Nanobody variants against an HPr family phosphocarrier

The target is an HPr family phosphocarrier from Cardiobacteriaceae.

Target sequence: MQEKNLTLNNPSGLHARPAKDFVQLAKGFEANVTIVKDGNEYNGKSLMKLLQAGLSKGDQLVLKTDGADEADALEKLADYITNLAE

Starting nanobody, numbered sequentially along the chain: EVQVVESGGGLVQPGGSLRLSCAASGFSLAEGGYAIGWYRQAPGNQHERVAIITAYGYTAYPDSVKGRFTISRDNAKNTGYLQMNSLKSEDTAVYYCATLSLDTSDGDIEYWGQGTQVTVSS

Computed backbone of the complex, before any changes:
């Protein structure tokens, strides 16, 4: 299992469009993907759960990946969050 | 009838290029919010995702093809593309196009093509 602390810096956070893209990217990895905000865990492969998390600009989160491809999953998903422009 | 059809495969020399197409019919890639992914499978291996373009345009590639493959989409033509440059013998595989739409209530919708053969050989 790997994890990384991230801060959402983009104006929209992980709202509808960014959340859909994140989940679409995440579903191609074998590893489990979890987003932790304020001690609450959200399934990163579930659009409904991510939308319920209310991830906004300035929020801090922990991205966790656990599985055979956990390192690649963490790298690609963290890169997605870090490089969000919207 | 809903289908996804790949085309553009064939035999090419090492260092060569091919452009694969993924034509969707019976549904709209844009209206349905579909990501497009390209997967490949060589005999005896598991499927490998070699490119994805998400519904809103984010692209990603594994290190094995990064810098050589480029995925794109043309929503007006309801078609995705994979430009493959600097091809190597290790790229020999059947290439599949897959489309994925997410739903907040009913789960995922996936459509897969039948595959197109790419052979990189002297």
């Amino acid at each position: 299992m790997q994890e990384k602390n991230l801060t959402l810096n983009n104006p929209s956070g992980l709202h509808a469009r960014p959340a859909k893209d994140f989940v679409q990217l995440a579903k191609g990895f074998e590893a489990n993907v979890t987003i932790v905000k304020d001690g609450n865990e959200y399934n990163g492969k579930s659009l409904m759960k991510l939308l319920q998390a209310g991830l906004s600009k300035g929020d801090q989160l922990v991205l966790k990946t656990d599985g055979a491809d956990e390192a690649d999953a963490l790298e690609k998903l963290a890169d997605y969050i870090t490089n969000l422009a919207e | 009838e809903v289908q996804v059809v790949e085309s553009g495969g064939g035999l090419v020399q090492p260092g060569g290029s091919l452009r694969l197409s993924c034509a969707a019919s019976g549904f709209s890639l844009a209206e349905g919010g579909y990501a497009i992914g390209w997967y490949r499978q060589a005999p005896g291996n598991q499927h490998e995702r070699v490119a994805i373009i998400t519904a809103y345009g984010y692209t990603a590639y594994p290190d094995s093809v990064k810098g050589r493959f480029t995925i794109s989409r043309d929503n007006a033509k309801n078609t995705g593309y994979l430009q493959m440059n600097s091809l190597k013998s290790e790229d020999t595989a059947v290439y599949y196009c897959a489309t994925l739409s997410l739903d907040t209530s009913d789960g995922d919708i996936e459509y897969w093509g039948q595959g197109t053969q790419v052979t990189v050989s002297s």

Every structure and verdict here is a computed view of the interface, and none is a laboratory measurement.

Problem. What does A55N, in the binder's CDR2, do to the starting design?

Solution. It is predicted to be strongly deleterious. The A55 backbone hydrogen bonds to target D21 and Q24, whereas the mutant cannot be placed reliably on the target. With the backbone so close, there may be little room for a larger side chain.

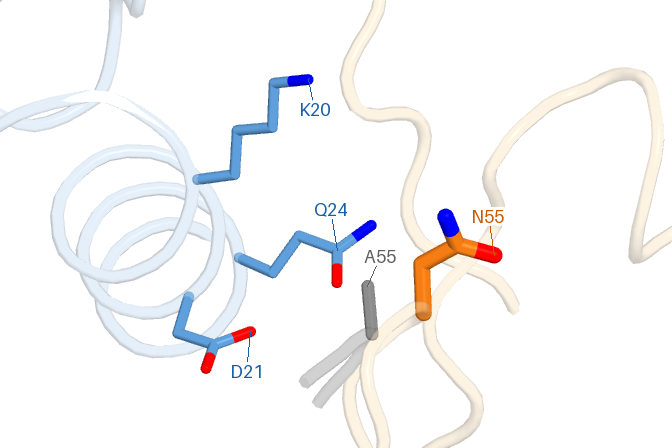
Binder mutation A55N beside target K20, D21 and Q24, with the old side chain in gray, the new one in orange and target residues in blue. Dashes in these pictures mark polar contacts in a single prediction; some don't hold up in repeat predictions, and the text doesn't count them.

Problem. How does the design fare with Y61F, which removes a hydroxyl from CDR2?

Solution. This too is predicted to be strongly deleterious. Binder Y61 only grazes target K76, yet phenylalanine leaves no dependable model of the complex. So faint a contact does not explain the loss.

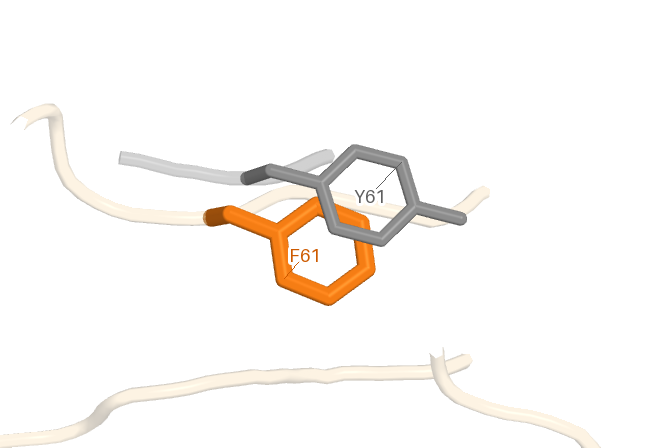
Binder mutation Y61F, with no target residue near enough to draw.

Problem. What follows when L102D puts an acid in CDR3?

Solution. A strongly deleterious effect is predicted. Binder L102 lies against target K20, V23, Q24, K27 and L47, and with aspartate no convincing binding mode emerges. Despite the lysines, this patch probably prefers a nonpolar partner, since burying a carboxylate is costly.

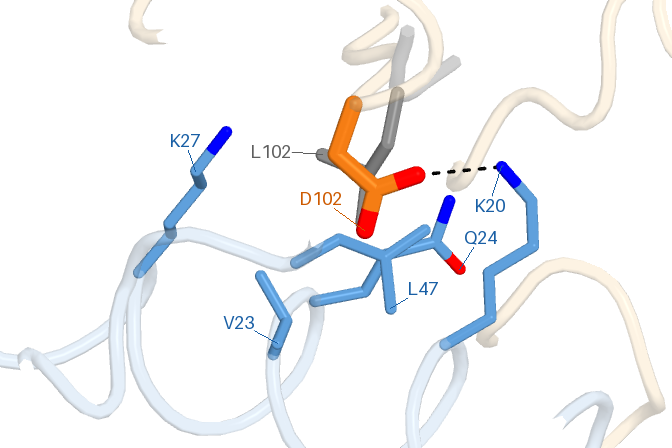
Binder mutation L102D among target K20, V23, Q24, K27 and L47.

Problem. Y58H exchanges one ring for another in CDR2. What is the result?

Solution. The exchange is predicted to be strongly deleterious. Binder Y58 rests on target L25 and Y80 and hydrogen bonds to target D79. Histidine is shorter and more polar, but the mutant's placement is too uncertain to show which difference matters.

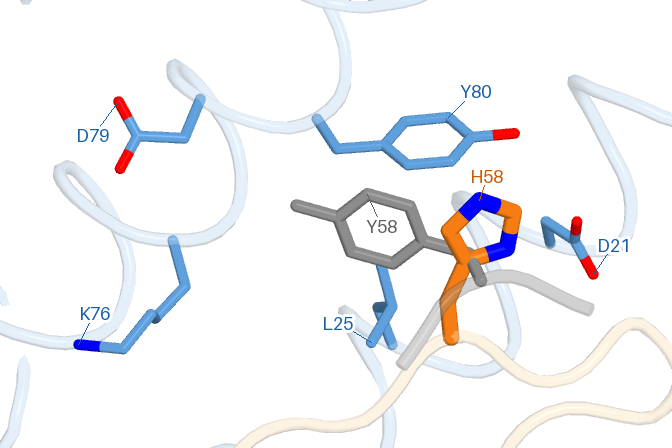
Binder mutation Y58H near target D21, L25, K76, D79 and Y80.

Problem. What about A35H+Y56D, in CDR1 and CDR2 respectively?

Solution. The pair is predicted to be strongly deleterious, and the start remains the incumbent, the best design so far. Binder A35 meets target Q24, while Y56 lies along target R17, K20 and D21. The mutant has no trustworthy pose. Histidine may crowd Q24, or aspartate may repel D21, but the effects cannot be separated.

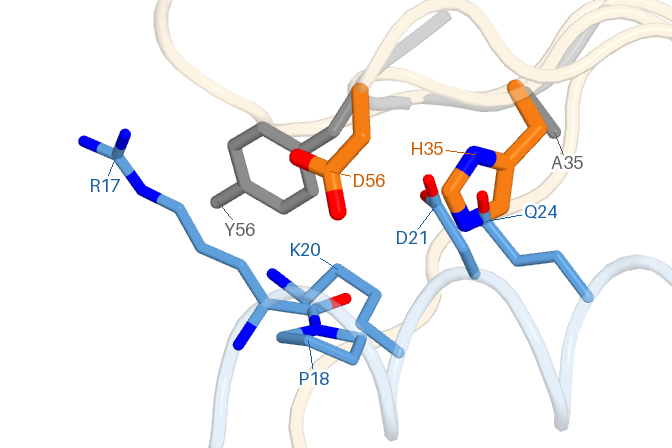
Binder mutations A35H+Y56D laid onto the incumbent's pose, with target R17, P18, K20, D21 and Q24.

Problem. How does L102V, which shortens a nonpolar CDR3 side chain, compare?

Solution. It is predicted to be beneficial, and this design becomes the incumbent. Valine keeps leucine's contacts with target V23, Q24 and K27 but here gives up K20 and L47. A compact nonpolar group may sit more comfortably against the helix, although the contacts alone do not explain the gain.

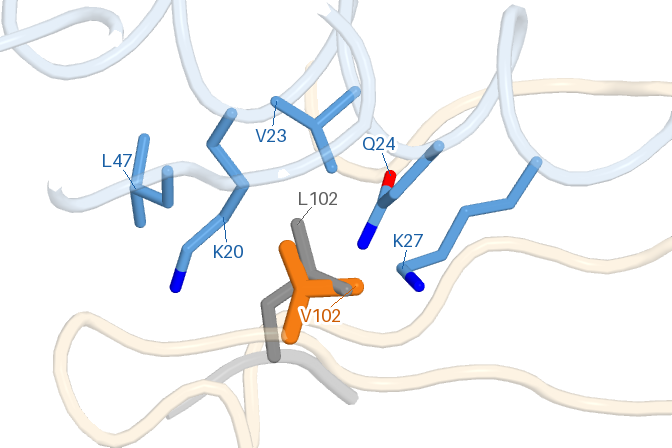
Binder mutation L102V among target K20, V23, Q24, K27 and L47.

Problem. What happens on adding A60L+G107N, in CDR2 and CDR3?

Solution. The combination is predicted to be beneficial, and both mutations carry forward. Binder A60 hardly reaches target L25 and K76, whereas leucine settles against both and against target F29. Binder position 107 makes no lasting contact either way. Elsewhere, binder T54 gains target L25, while Y58 loses its bond to target D79 and V102 leaves target K27. Fuller coverage of the nonpolar patch is a plausible cause, though A60L is not tested alone.

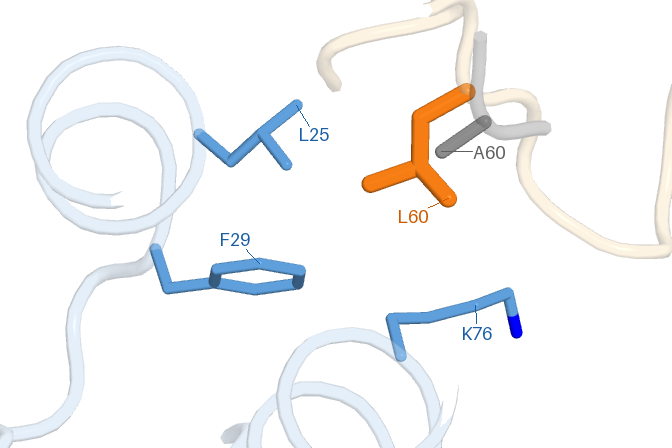
Binder mutation A60L beside target L25, F29 and K76.

Problem. Where does Y58I+V102L+D103S+T104G, spanning CDR2 and CDR3, stand against the incumbent?

Solution. It is predicted to be deleterious. Binder I58 keeps target L25 and Y80 and adds D21, and binder L102 adds target K27 and L47. However, S103 loses the aspartate's faint contact with target L47 and M48, G104 merely skims the L47 that threonine rests on, and binder D108 stops packing against K27. No single mutation can be blamed.

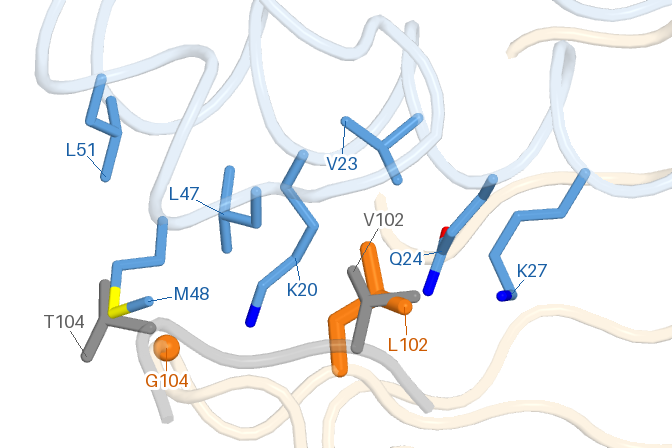
Binder mutations V102L+T104G with target K20, V23, Q24, K27, L47, M48 and L51.

Problem. Y56E+L100F takes a ring out of CDR2 and puts one into CDR3. How does that fare?

Solution. The design is predicted to be strongly deleterious. Binder E56 retains target R17 and D21 but loses K20. Binder F100 keeps its backbone bond to target Q24 but lacks leucine's packing on Q24 and K27, although binder V102 regains K27. The backbone bonds survive at both positions, which suggests that side chain fit matters as well.

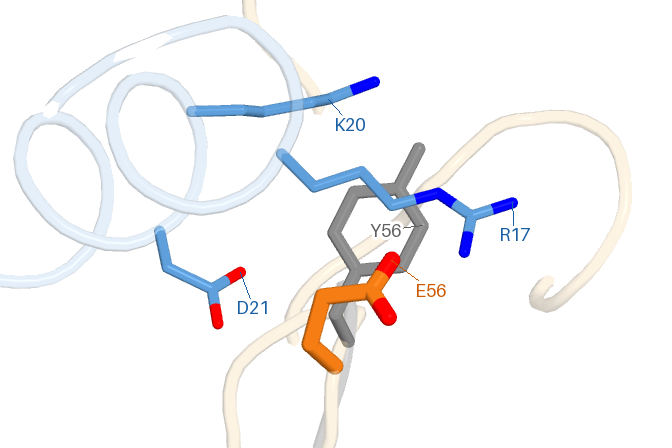
Binder mutation Y56E beside target R17, K20 and D21.

Problem. What comes of Y58H+L60A+D103S+T104L, in the same two loops?

Solution. The predicted effect is deleterious. Binder H58 still meets target L25 and Y80, L104 still meets target L47, and S103 stays marginal. Binder A60, however, loses target F29 and most of its contact with L25 and K76, and binder T54 also leaves L25. This fits a role for leucine at 60 without isolating it.

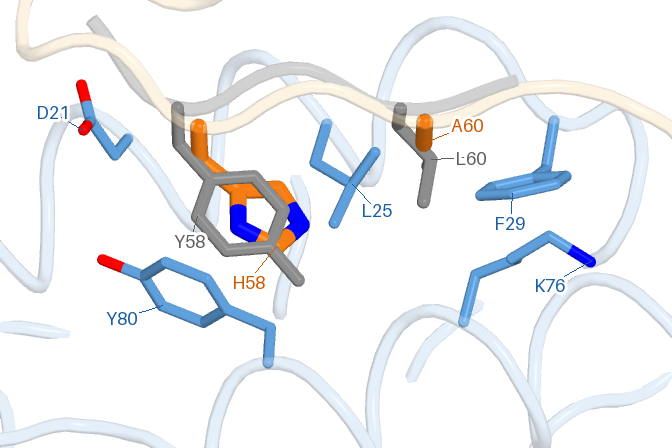
Binder mutations Y58H+L60A with target D21, L25, F29, K76 and Y80.

Problem. What does Y58L, an aromatic to aliphatic swap in CDR2, do by itself?

Solution. It is predicted to be strongly deleterious. Leucine touches target L25 and Y80 just as tyrosine does, but the backbone of binder Y56 loses its hydrogen bond to target D21. The swap may disturb how the neighboring part of the loop sits.

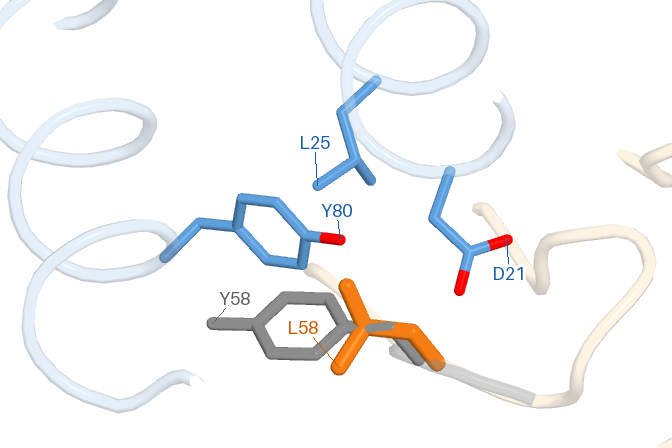
Binder mutation Y58L near target D21, L25 and Y80.

Problem. And how does T104L in CDR3 fare alone?

Solution. It is predicted to be neutral, so the incumbent stays. Threonine and leucine both lean on target L47, and binder V102 picks up target K27. The extra nonpolar surface seems to add little.

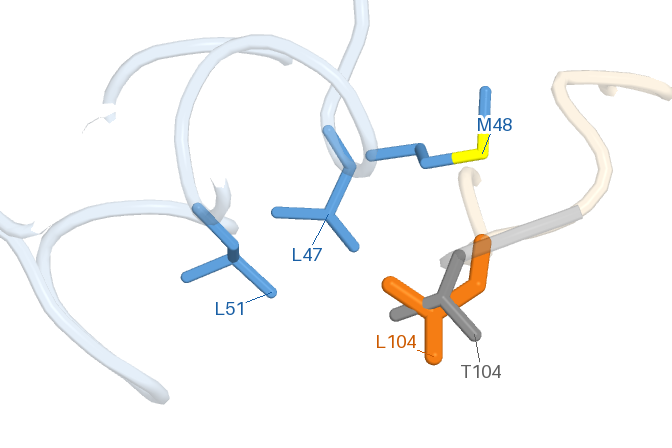
Binder mutation T104L beside target L47, M48 and L51.

Problem. What happens when G33Q gives a CDR1 glycine a polar side chain?

Solution. The prediction is again neutral, and the mutation is not kept. Glutamine preserves the backbone bond to target Q24 and adds packing and a hydrogen bond with target K20. Such a bond may do little more than replace bonds to water.

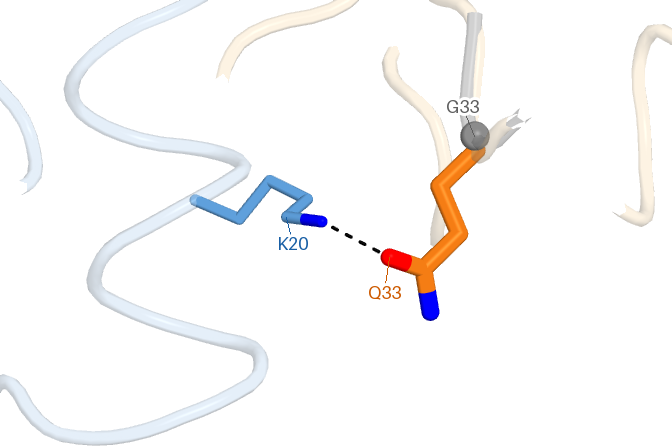
Binder mutation G33Q beside target K20.

Problem. What is the effect of L100K, which brings a positive charge into CDR3?

Solution. It is predicted to be deleterious. Binder L100 lies against target Q24 and K27 and bonds to Q24 through its backbone, whereas lysine only brushes Q24. Binder G33 also loses its bond to Q24, and target L25 loses its bond to binder R49 and its packing with I52. New contacts with target K20, L47 and D79 do not compensate. Repulsion from K27 may be shifting the binder.

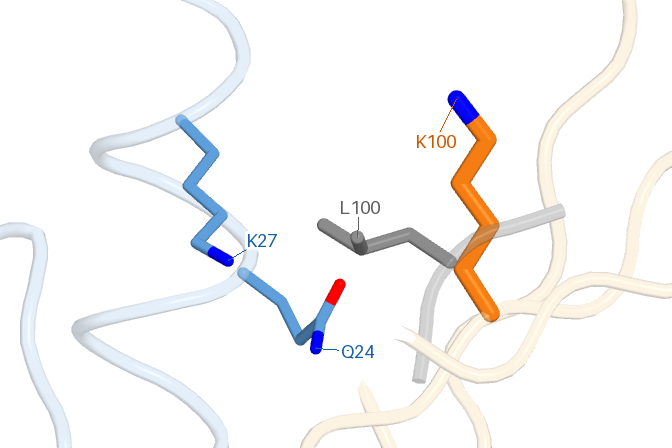
Binder mutation L100K beside target Q24 and K27.

Problem. How does T54Y+T104Y, with tyrosines in CDR2 and CDR3, compare?

Solution. The pair is predicted to be strongly deleterious. Binder Y54 meets target Q24 and L25 but loses threonine's hydrogen bond to target D21, while Y104 adds target L51 to L47. New contacts form with target R17, K20 and Y80, but binder A35 leaves Q24 and R49 leaves target L25 and G28. Bulk at 54 may tilt the binder, though neither mutation is isolated.

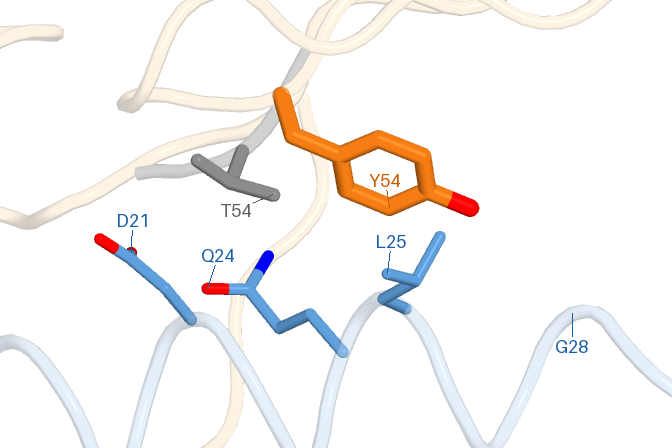
Binder mutation T54Y with target D21, Q24, L25 and G28.

Problem. What does A35S+Y58V+D103S+T104W, spread over all three CDRs, produce?

Solution. This design is predicted to be beneficial and becomes the incumbent. Binder S35 keeps target Q24, and V58 keeps target Y80 while trading target L25 for D21. Binder S103 stays peripheral, W104 replaces threonine's packing on target L47 with glancing contacts to L47, M48 and L51, and binder D108 loses its packing on target K27. These contacts do not explain the gain, which belongs to the mutations as a set.

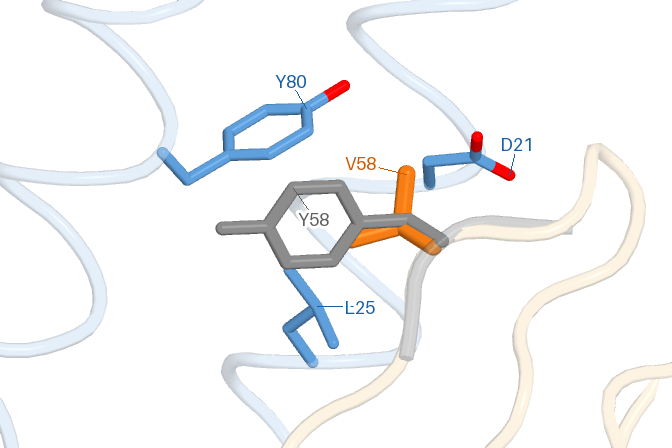
Binder mutation Y58V near target D21, L25 and Y80.

The best design overall carries A35S+Y58V+A60L+L102V+D103S+T104W+G107N. It is predicted to be far better than the start, with a confidently modelled interface.

Its sequence: EVQVVESGGGLVQPGGSLRLSCAASGFSLAEGGYSIGWYRQAPGNQHERVAIITAYGVTLYPDSVKGRFTISRDNAKNTGYLQMNSLKSEDTAVYYCATLSVSWSDNDIEYWGQGTQVTVSS

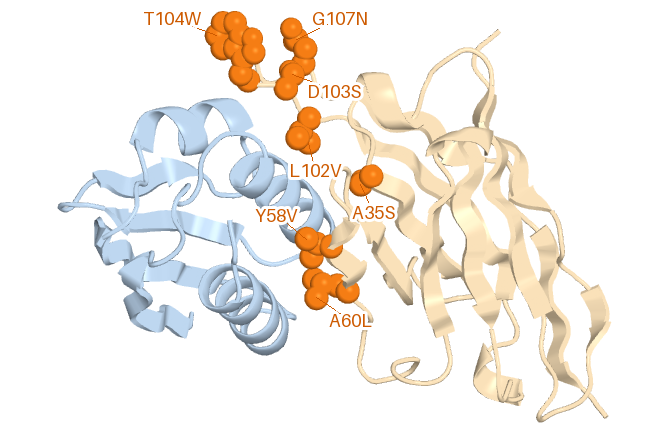
The whole final complex, with the target in pale blue, the binder in pale orange and side chains that differ from the start as orange spheres.

The predictions favor a binder that lies closely along the target helix from R17 to G28. Binder G33, A55 and L100 bond through their backbones to target Q24, binder T54 and the Y56 backbone bond to target D21, and framework R49 bonds to the backbone of target L25. Around these, binder D63 and D108 form salt bridges with target K76 and K27, and binder D106 bonds to target S46 and the backbone of L47 and M48.

On the binder, the predictions favor small residues at 35, 54 and 55, tyrosine at 56, leucine at 60 and 100, and valine at 102, although several of these preferences rest on combined mutations. Positions 33 and 104 appear more tolerant. Position 58 follows no simple rule, since valine belongs to the best combination while leucine or histidine alone is very costly. The predictions argue against lysine at 100, aspartate at 102, added bulk where the loops hug the helix, and removing the hydroxyl of Y61.